Substitutions in a minibinder against a Bacteroidota TIR domain-containing protein

The starting design is a 90-residue minibinder that lays its first helix across a largely helical face of a TIR domain-containing protein from Bacteroidota, with a loop and a strand extending the interface. The target sequence may represent just one domain of that protein. Every structure and outcome here comes from computation, not measurement.

Target sequence: MGKDLHYSIRPFIENALKHHHVVKEVKSIQIDNFYAYEVIRNGMDSVIVVLSDDYFFGENAIQKKPEILKDGGFFLKARPEGGGIEKSIPAEKLGIGRIGKLLGALNRNDFWNYEPPKKD

Starting design: SNSEEYVYDYFFEAVMLIPPTPEEELKPVVREKEDGKVSAELIIGNKARIIVDGNHVKVILNGKEKEFDAESLKEMGKKMKETIKELQNQ

Backbone model:
């Protein structure tokens, strides 16, 4: 489980997902030792969102992703602090990033191809 | 909208600087206005409120407040964190 996650993290993510206009329902699920959500969308496939509790979201963190993501899904850097990789892997249908990228990606059925705009 | 996503990231960072207690309301609301500008609000119980209107940001923390304009999304994130820390030290 993501036992080290600050207690505010999941409520923030759940609130953001539930208020997203394409999201019909958010179901809490557990996949191995990860908190996760099944995000049911209006008119598009559901997305499995798995929460990484790593402080630095690097290659090592991505390699530890649970097996359910091998067929696609979103591996979310659930800690807002720290750094890491936010580059999706389209060949694996794998979205990777922070909460903002997830919310943008959810507007597309092919969410793993979404690239957020530059900040500047 | 492009700005909405980064505002969510910035609100998430703000929550870690002003963590709610388990009993306090935590409510991020972000939407796009007709003109494409962001209108957003983060509520943390009765102690904090962050209001974003386009490039303008108002931070209310423990009865104190400060406002700023941001020239970019990157600047908005930086100034939001700086403003929170400033108000915490007053």

Both chains have a Phe12, and both are central. The binder's Phe12 sits among target Ile9, Phe12, Ile13, Ala78, Pro80 and Ile99. The target's Phe12 is in turn surrounded by binder Tyr8, Phe11, Phe12 and Val15 from the first helix and Leu26 and Pro28 from the first strand. On one flank, binder Glu5 hydrogen-bonds to target Tyr114 and the Gly104 backbone, while binder Tyr6 and Asp9 bond to the target backbone at Pro117 and Gly100, respectively. On the other, binder Pro20 and Pro22 meet target Tyr7 and Ser8. Each trial is made from, and compared with, the best design so far, called the working design.

Trial 1, F12W, is predicted to be tolerated, with no real change. The tryptophan keeps most of the hydrophobic contacts, trades target Ile13 for Ser8 and hydrogen-bonds to the Ala78 backbone. Binder Glu13 also gains a salt bridge with target Arg98. The pocket apparently accepts a larger ring without rewarding it, and phenylalanine stays.

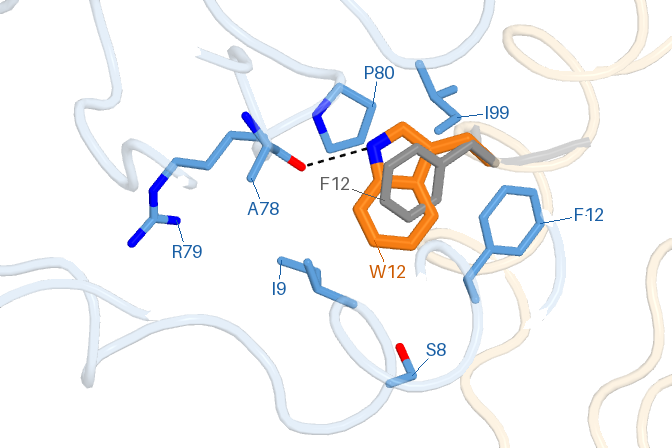
F12W among target Ile9, Phe12, Ala78, Pro80 and Ile99, with the old side chain gray, the new one orange and target residues blue. Dashes in these pictures mark polar contacts in a single prediction; some don't hold up in repeat predictions, and the text doesn't count them.

Trial 2, E13I, is predicted to be damaging and is dropped. The glutamate, on the first helix, only grazes target Pro80, whereas isoleucine packs against it. Binder Pro19 picks up target His6, but binder Tyr8 loses target Phe12. The added packing may not repay the removal of a negative charge near target Arg98.

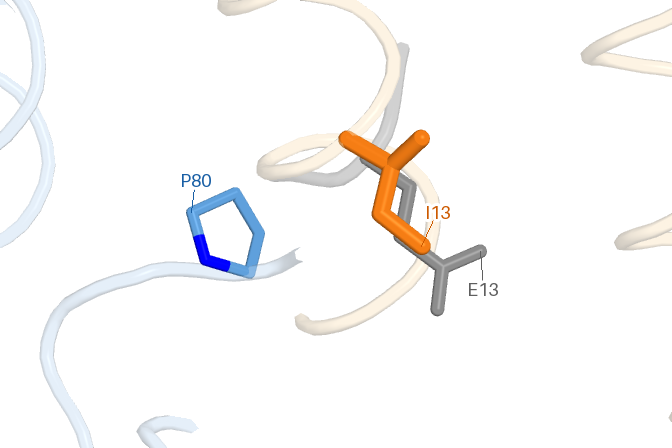
E13I beside target Pro80.

Trial 3 combines E5R+Y6Q+F11L+L26I and is predicted to be severely damaging. The variant cannot be placed reliably on the target, so its new contacts are unknown. The substitutions replace the hydrogen-bonding side chains of binder Glu5 and Tyr6 and reshape two neighbors of target Phe12. This trial cannot apportion the loss among them, and none is kept.

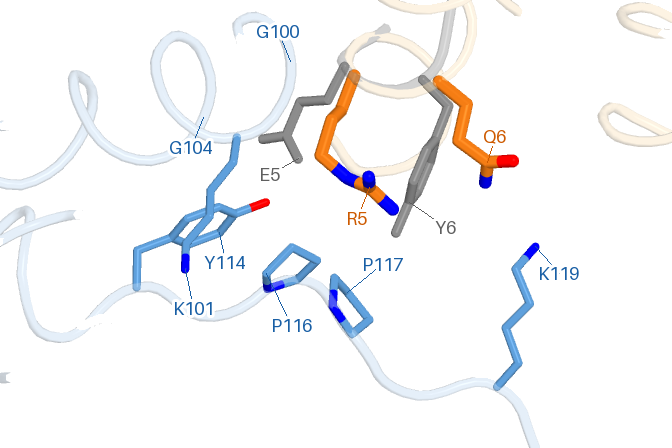
E5R and Y6Q with target Gly100, Gly104, Tyr114, Pro117 and Lys119.

In trial 4, Y8N is predicted to be damaging. The tyrosine spans target Phe12, Ala16 and Leu103, while asparagine reaches only Leu103. Binder Pro28 gains target Ala16, but binder Glu5 stops packing against target Tyr114. A short polar side chain seems poor cover for this nonpolar stretch, so Tyr8 remains.

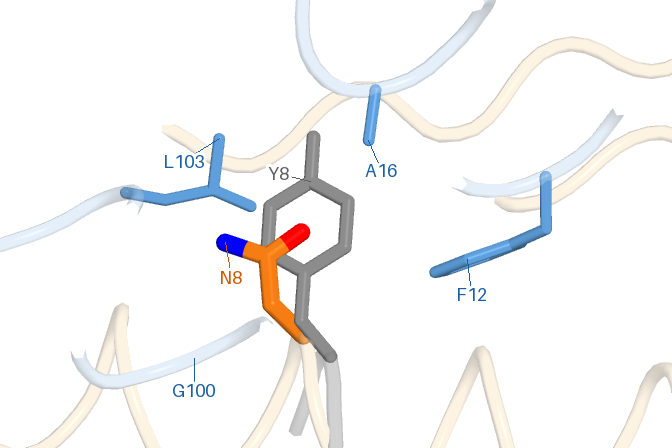
Y8N facing target Phe12, Ala16, Gly100 and Leu103.

Trial 5, F11K, is predicted to be severely damaging. The original ring rests against target Phe12, and with lysine no dependable binding arrangement emerges. The likely cost is a charge placed in a hydrophobic cluster, together with the loss of ring packing. The working design is unchanged.

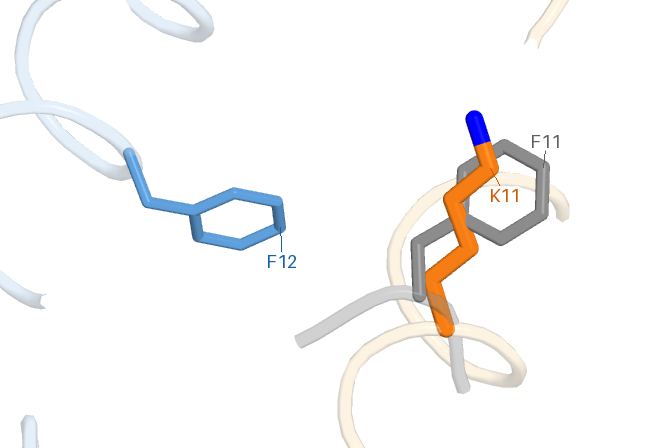
F11K beside target Phe12.

Trial 6, K74S, is predicted to be advantageous. Lys74, on the binder's second helix, only brushes Lys119 and Asp120 at the end of the target chain. Serine hydrogen-bonds to Asp120 through both backbone and side chain. A small hydroxyl suits a close approach to that residue, and removing a positive charge near target Lys119 may also help. K74S enters the working design.

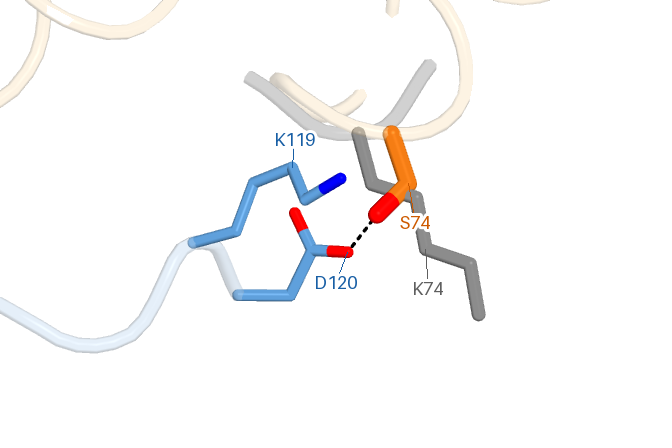
K74S with target Lys119 and Asp120.

Trial 7, F11D, is predicted to be severely damaging and is discarded. The ring that meets target Phe12 is gone, and again the binder has no reliable placement. Since both signs of charge fare badly, the problem is probably the loss of a large nonpolar side chain more than any particular repulsion.

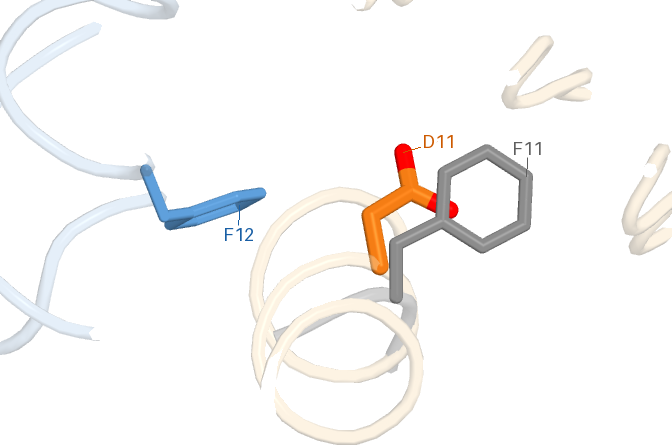
F11D beside target Phe12.

In trial 8, M16P is predicted to be advantageous. Methionine, late in the first helix, touches target His6, Ile9 and Pro80 in the working design, and proline retains only Pro80. The contacts do not explain the gain, though proline might help set the backbone ahead of the following loop. The working design now carries M16P+K74S.

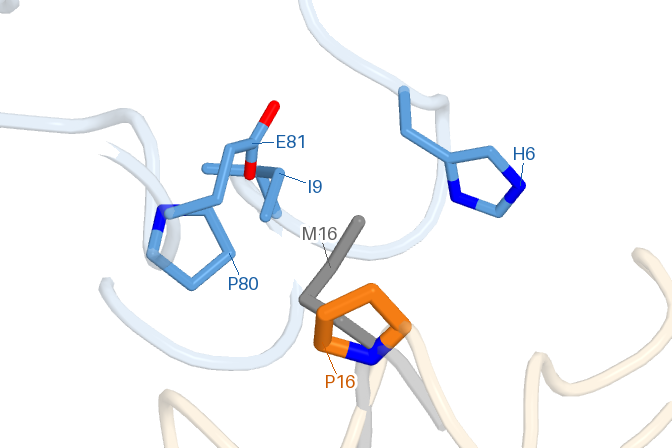
M16P with target His6, Ile9, Pro80 and Glu81.

Trial 9, L26I, is predicted to be tolerated, making little difference. Both isomers pack against target Phe12 from the first strand, which suggests that either branching pattern supplies enough hydrophobic surface. The working design keeps leucine.

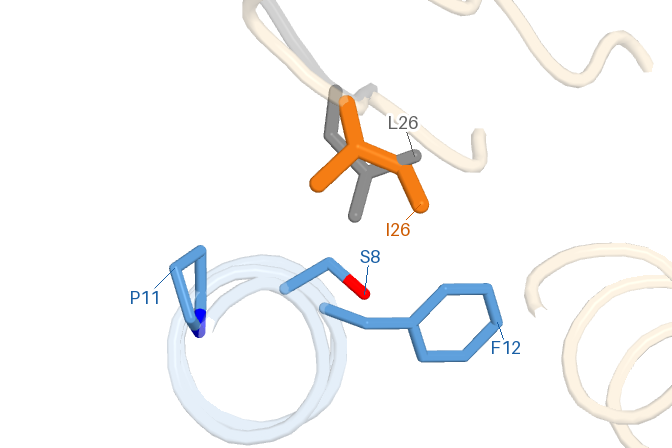
L26I near target Ser8, Pro11 and Phe12.

Trial 10, L73I, is likewise predicted to be tolerated without benefit and is not adopted. Either residue on the second helix lies against target Lys119 and makes a backbone hydrogen bond to Asp120, a bond that need not depend on side-chain shape.

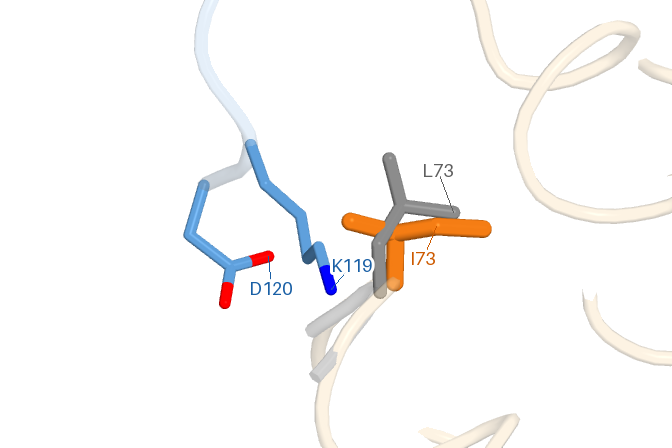
L73I alongside target Lys119 and Asp120.

Trial 11 brings together L26I+L42K+S72A+S74T and is predicted to be severely damaging. Beforehand, binder Leu26 packs against target Phe12, Leu42 on the second strand lies at that ring's fringe, and loop residue Ser72 skims target Asp120, to which Ser74 bonds. The variant has no trustworthy pose. L26I is neutral alone, so suspicion falls on a new charge near the hydrophobic cluster or on disturbed bonding to Asp120, but neither is isolated. The set is dropped.

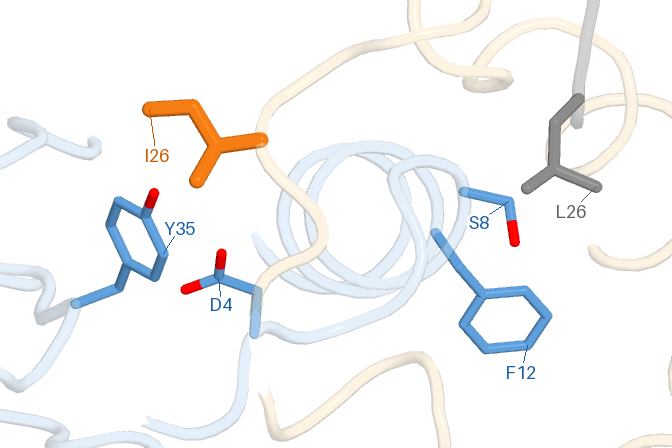
L26I, with the variant laid onto the earlier design's pose, near target Asp4, Ser8, Phe12 and Tyr35.

In trial 12, N2S is predicted to be tolerated and essentially neutral. Both small polar residues touch target Pro117 from the binder's N-terminal loop, so the amide seems to add nothing special. Asn2 stays.

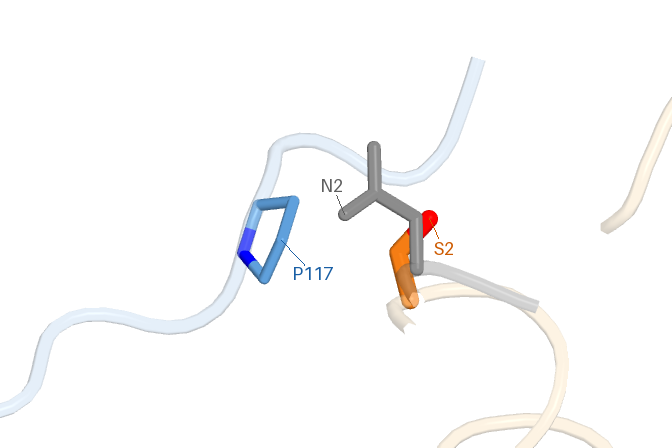
N2S next to target Pro117.

Trial 13, N2F+F12I+T21Y+P28N, is predicted to be damaging. Neither new aromatic residue finds a steady partner, where Asn2 touched target Pro117 and Thr21 grazed target Tyr7. Binder Ile12 keeps target Ile9, Phe12, Ile13 and Ile99 but no longer reaches Ala78 or Pro80, and binder Pro16 also leaves Pro80 for His6 and Ile9. Binder Asn28 gains hydrogen bonds to target Asn15, while binder Tyr6 loses one to the Lys119 backbone. An underfilled pocket is a plausible cause, though the substitutions cannot be separated, and none is carried forward.

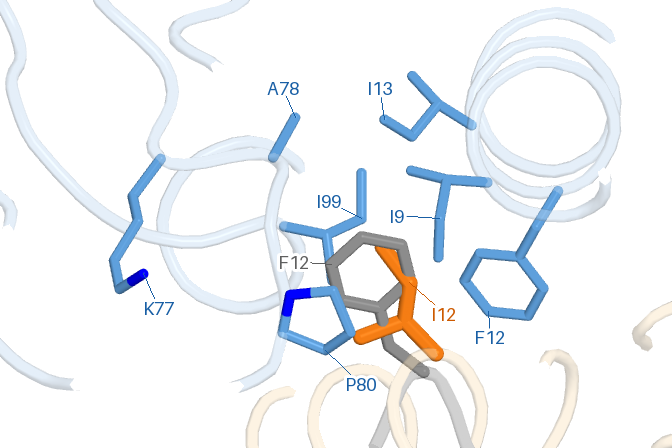
F12I among target Ile9, Phe12, Ile13, Ala78, Pro80 and Ile99.

Trial 14, F11L, is predicted to be damaging, though less so than the charged replacements. Leucine still packs against target Phe12, so the contacts alone do not account for the loss. Taken together, the variants suggest that hydrophobicity preserves the pose and the broad aromatic face adds something more. Phe11 is retained.

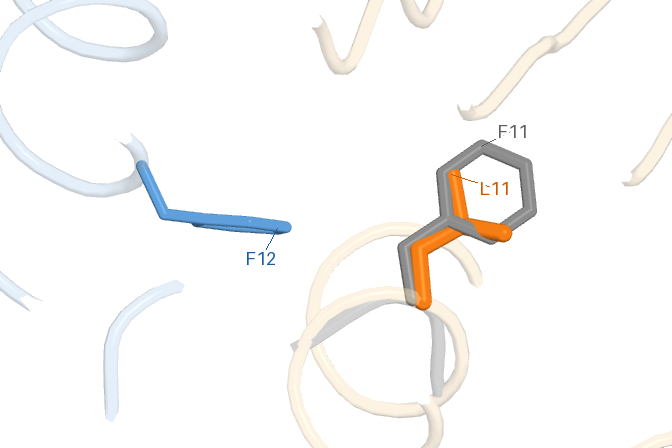
F11L beside target Phe12.

Trial 15 makes E5R+L26K+L73K+S74M and is predicted to be severely damaging. Binder Arg5 stays near target Gly100 and Gly104 but loses Tyr114, and Lys26 leaves target Phe12 for Ser8, Pro11 and Asn15. On the second helix, Lys73 and Met74 give up the hydrogen bonds to target Asp120. Binder Tyr6 also loses its bonds to the Pro117 and Lys119 backbones, although Asp9 gains one to the backbone of target Ile99. The hold on the target's tail appears to loosen broadly, with no single substitution shown to be responsible. The working design stands.

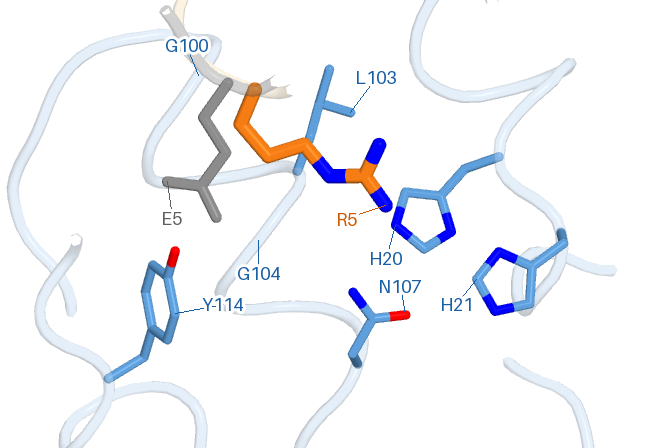
E5R with target Gly100, Leu103, Gly104 and Tyr114.

Trial 16 makes L26I+K27L+R31E+L73I and is predicted to be advantageous. Binder Ile26 keeps target Phe12 and adds Ser8 and a backbone hydrogen bond to Asn15, and Leu27 packs against Asn15, which lysine hardly reached. Position 31 has no steady target contact before or after, and Ile73 repeats leucine's contacts. Binder Pro28 gains target Ala16 and Leu42 gains target Phe12. In exchange, binder Tyr8 loses that ring, Tyr6 its bond to the target Lys119 backbone and Asp9 a salt bridge with target Arg98. The strand seems to settle closer to the target helix. L26I and L73I are each neutral alone, which makes K27L an appealing explanation, but R31E or a joint effect cannot be excluded. All four are kept.

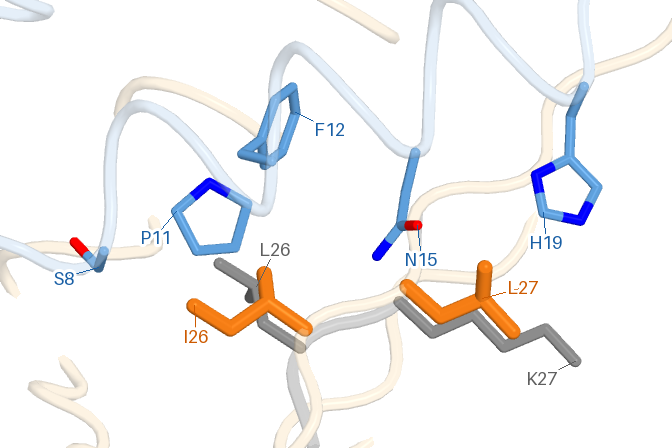
L26I and K27L with target Ser8, Pro11, Phe12, Asn15 and His19.

The best design overall carries M16P+L26I+K27L+R31E+L73I+K74S. It is predicted to be far better than the start, and its interface is modelled with confidence.

Final design: SNSEEYVYDYFFEAVPLIPPTPEEEILPVVEEKEDGKVSAELIIGNKARIIVDGNHVKVILNGKEKEFDAESISEMGKKMKETIKELQNQ

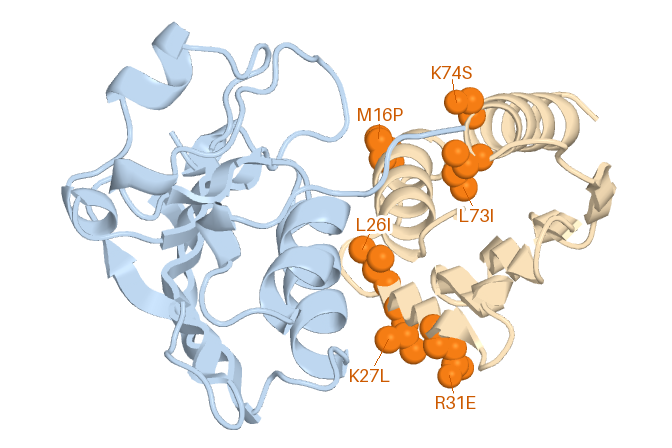
The final complex, with the target pale blue, the binder pale orange and side chains that differ from the start as orange spheres.

The predictions favor a binder that surrounds target Phe12 with nonpolar surface and fills the neighboring pocket with a ring. On the binder, that means phenylalanine at 11, phenylalanine or tryptophan at 12, tyrosine at 8 and leucine or isoleucine at 26, with Leu27 supported only as part of a combination. Glutamate is preferred to isoleucine at 13, where it ends up paired with target Arg98, and proline to methionine at 16.

Toward the target's tail, they favor serine at binder position 74 for bonding to Asp120 and accept leucine or isoleucine at 73. The hydrogen bonds of binder Glu5 and Tyr6 look worth keeping, although those residues are changed only in groups. The clearest things to avoid are a charge at binder position 11, even leucine there, and a short polar residue at 8. Less certainly, the predictions also disfavor lysine at 26 or 42 and a smaller side chain at 12.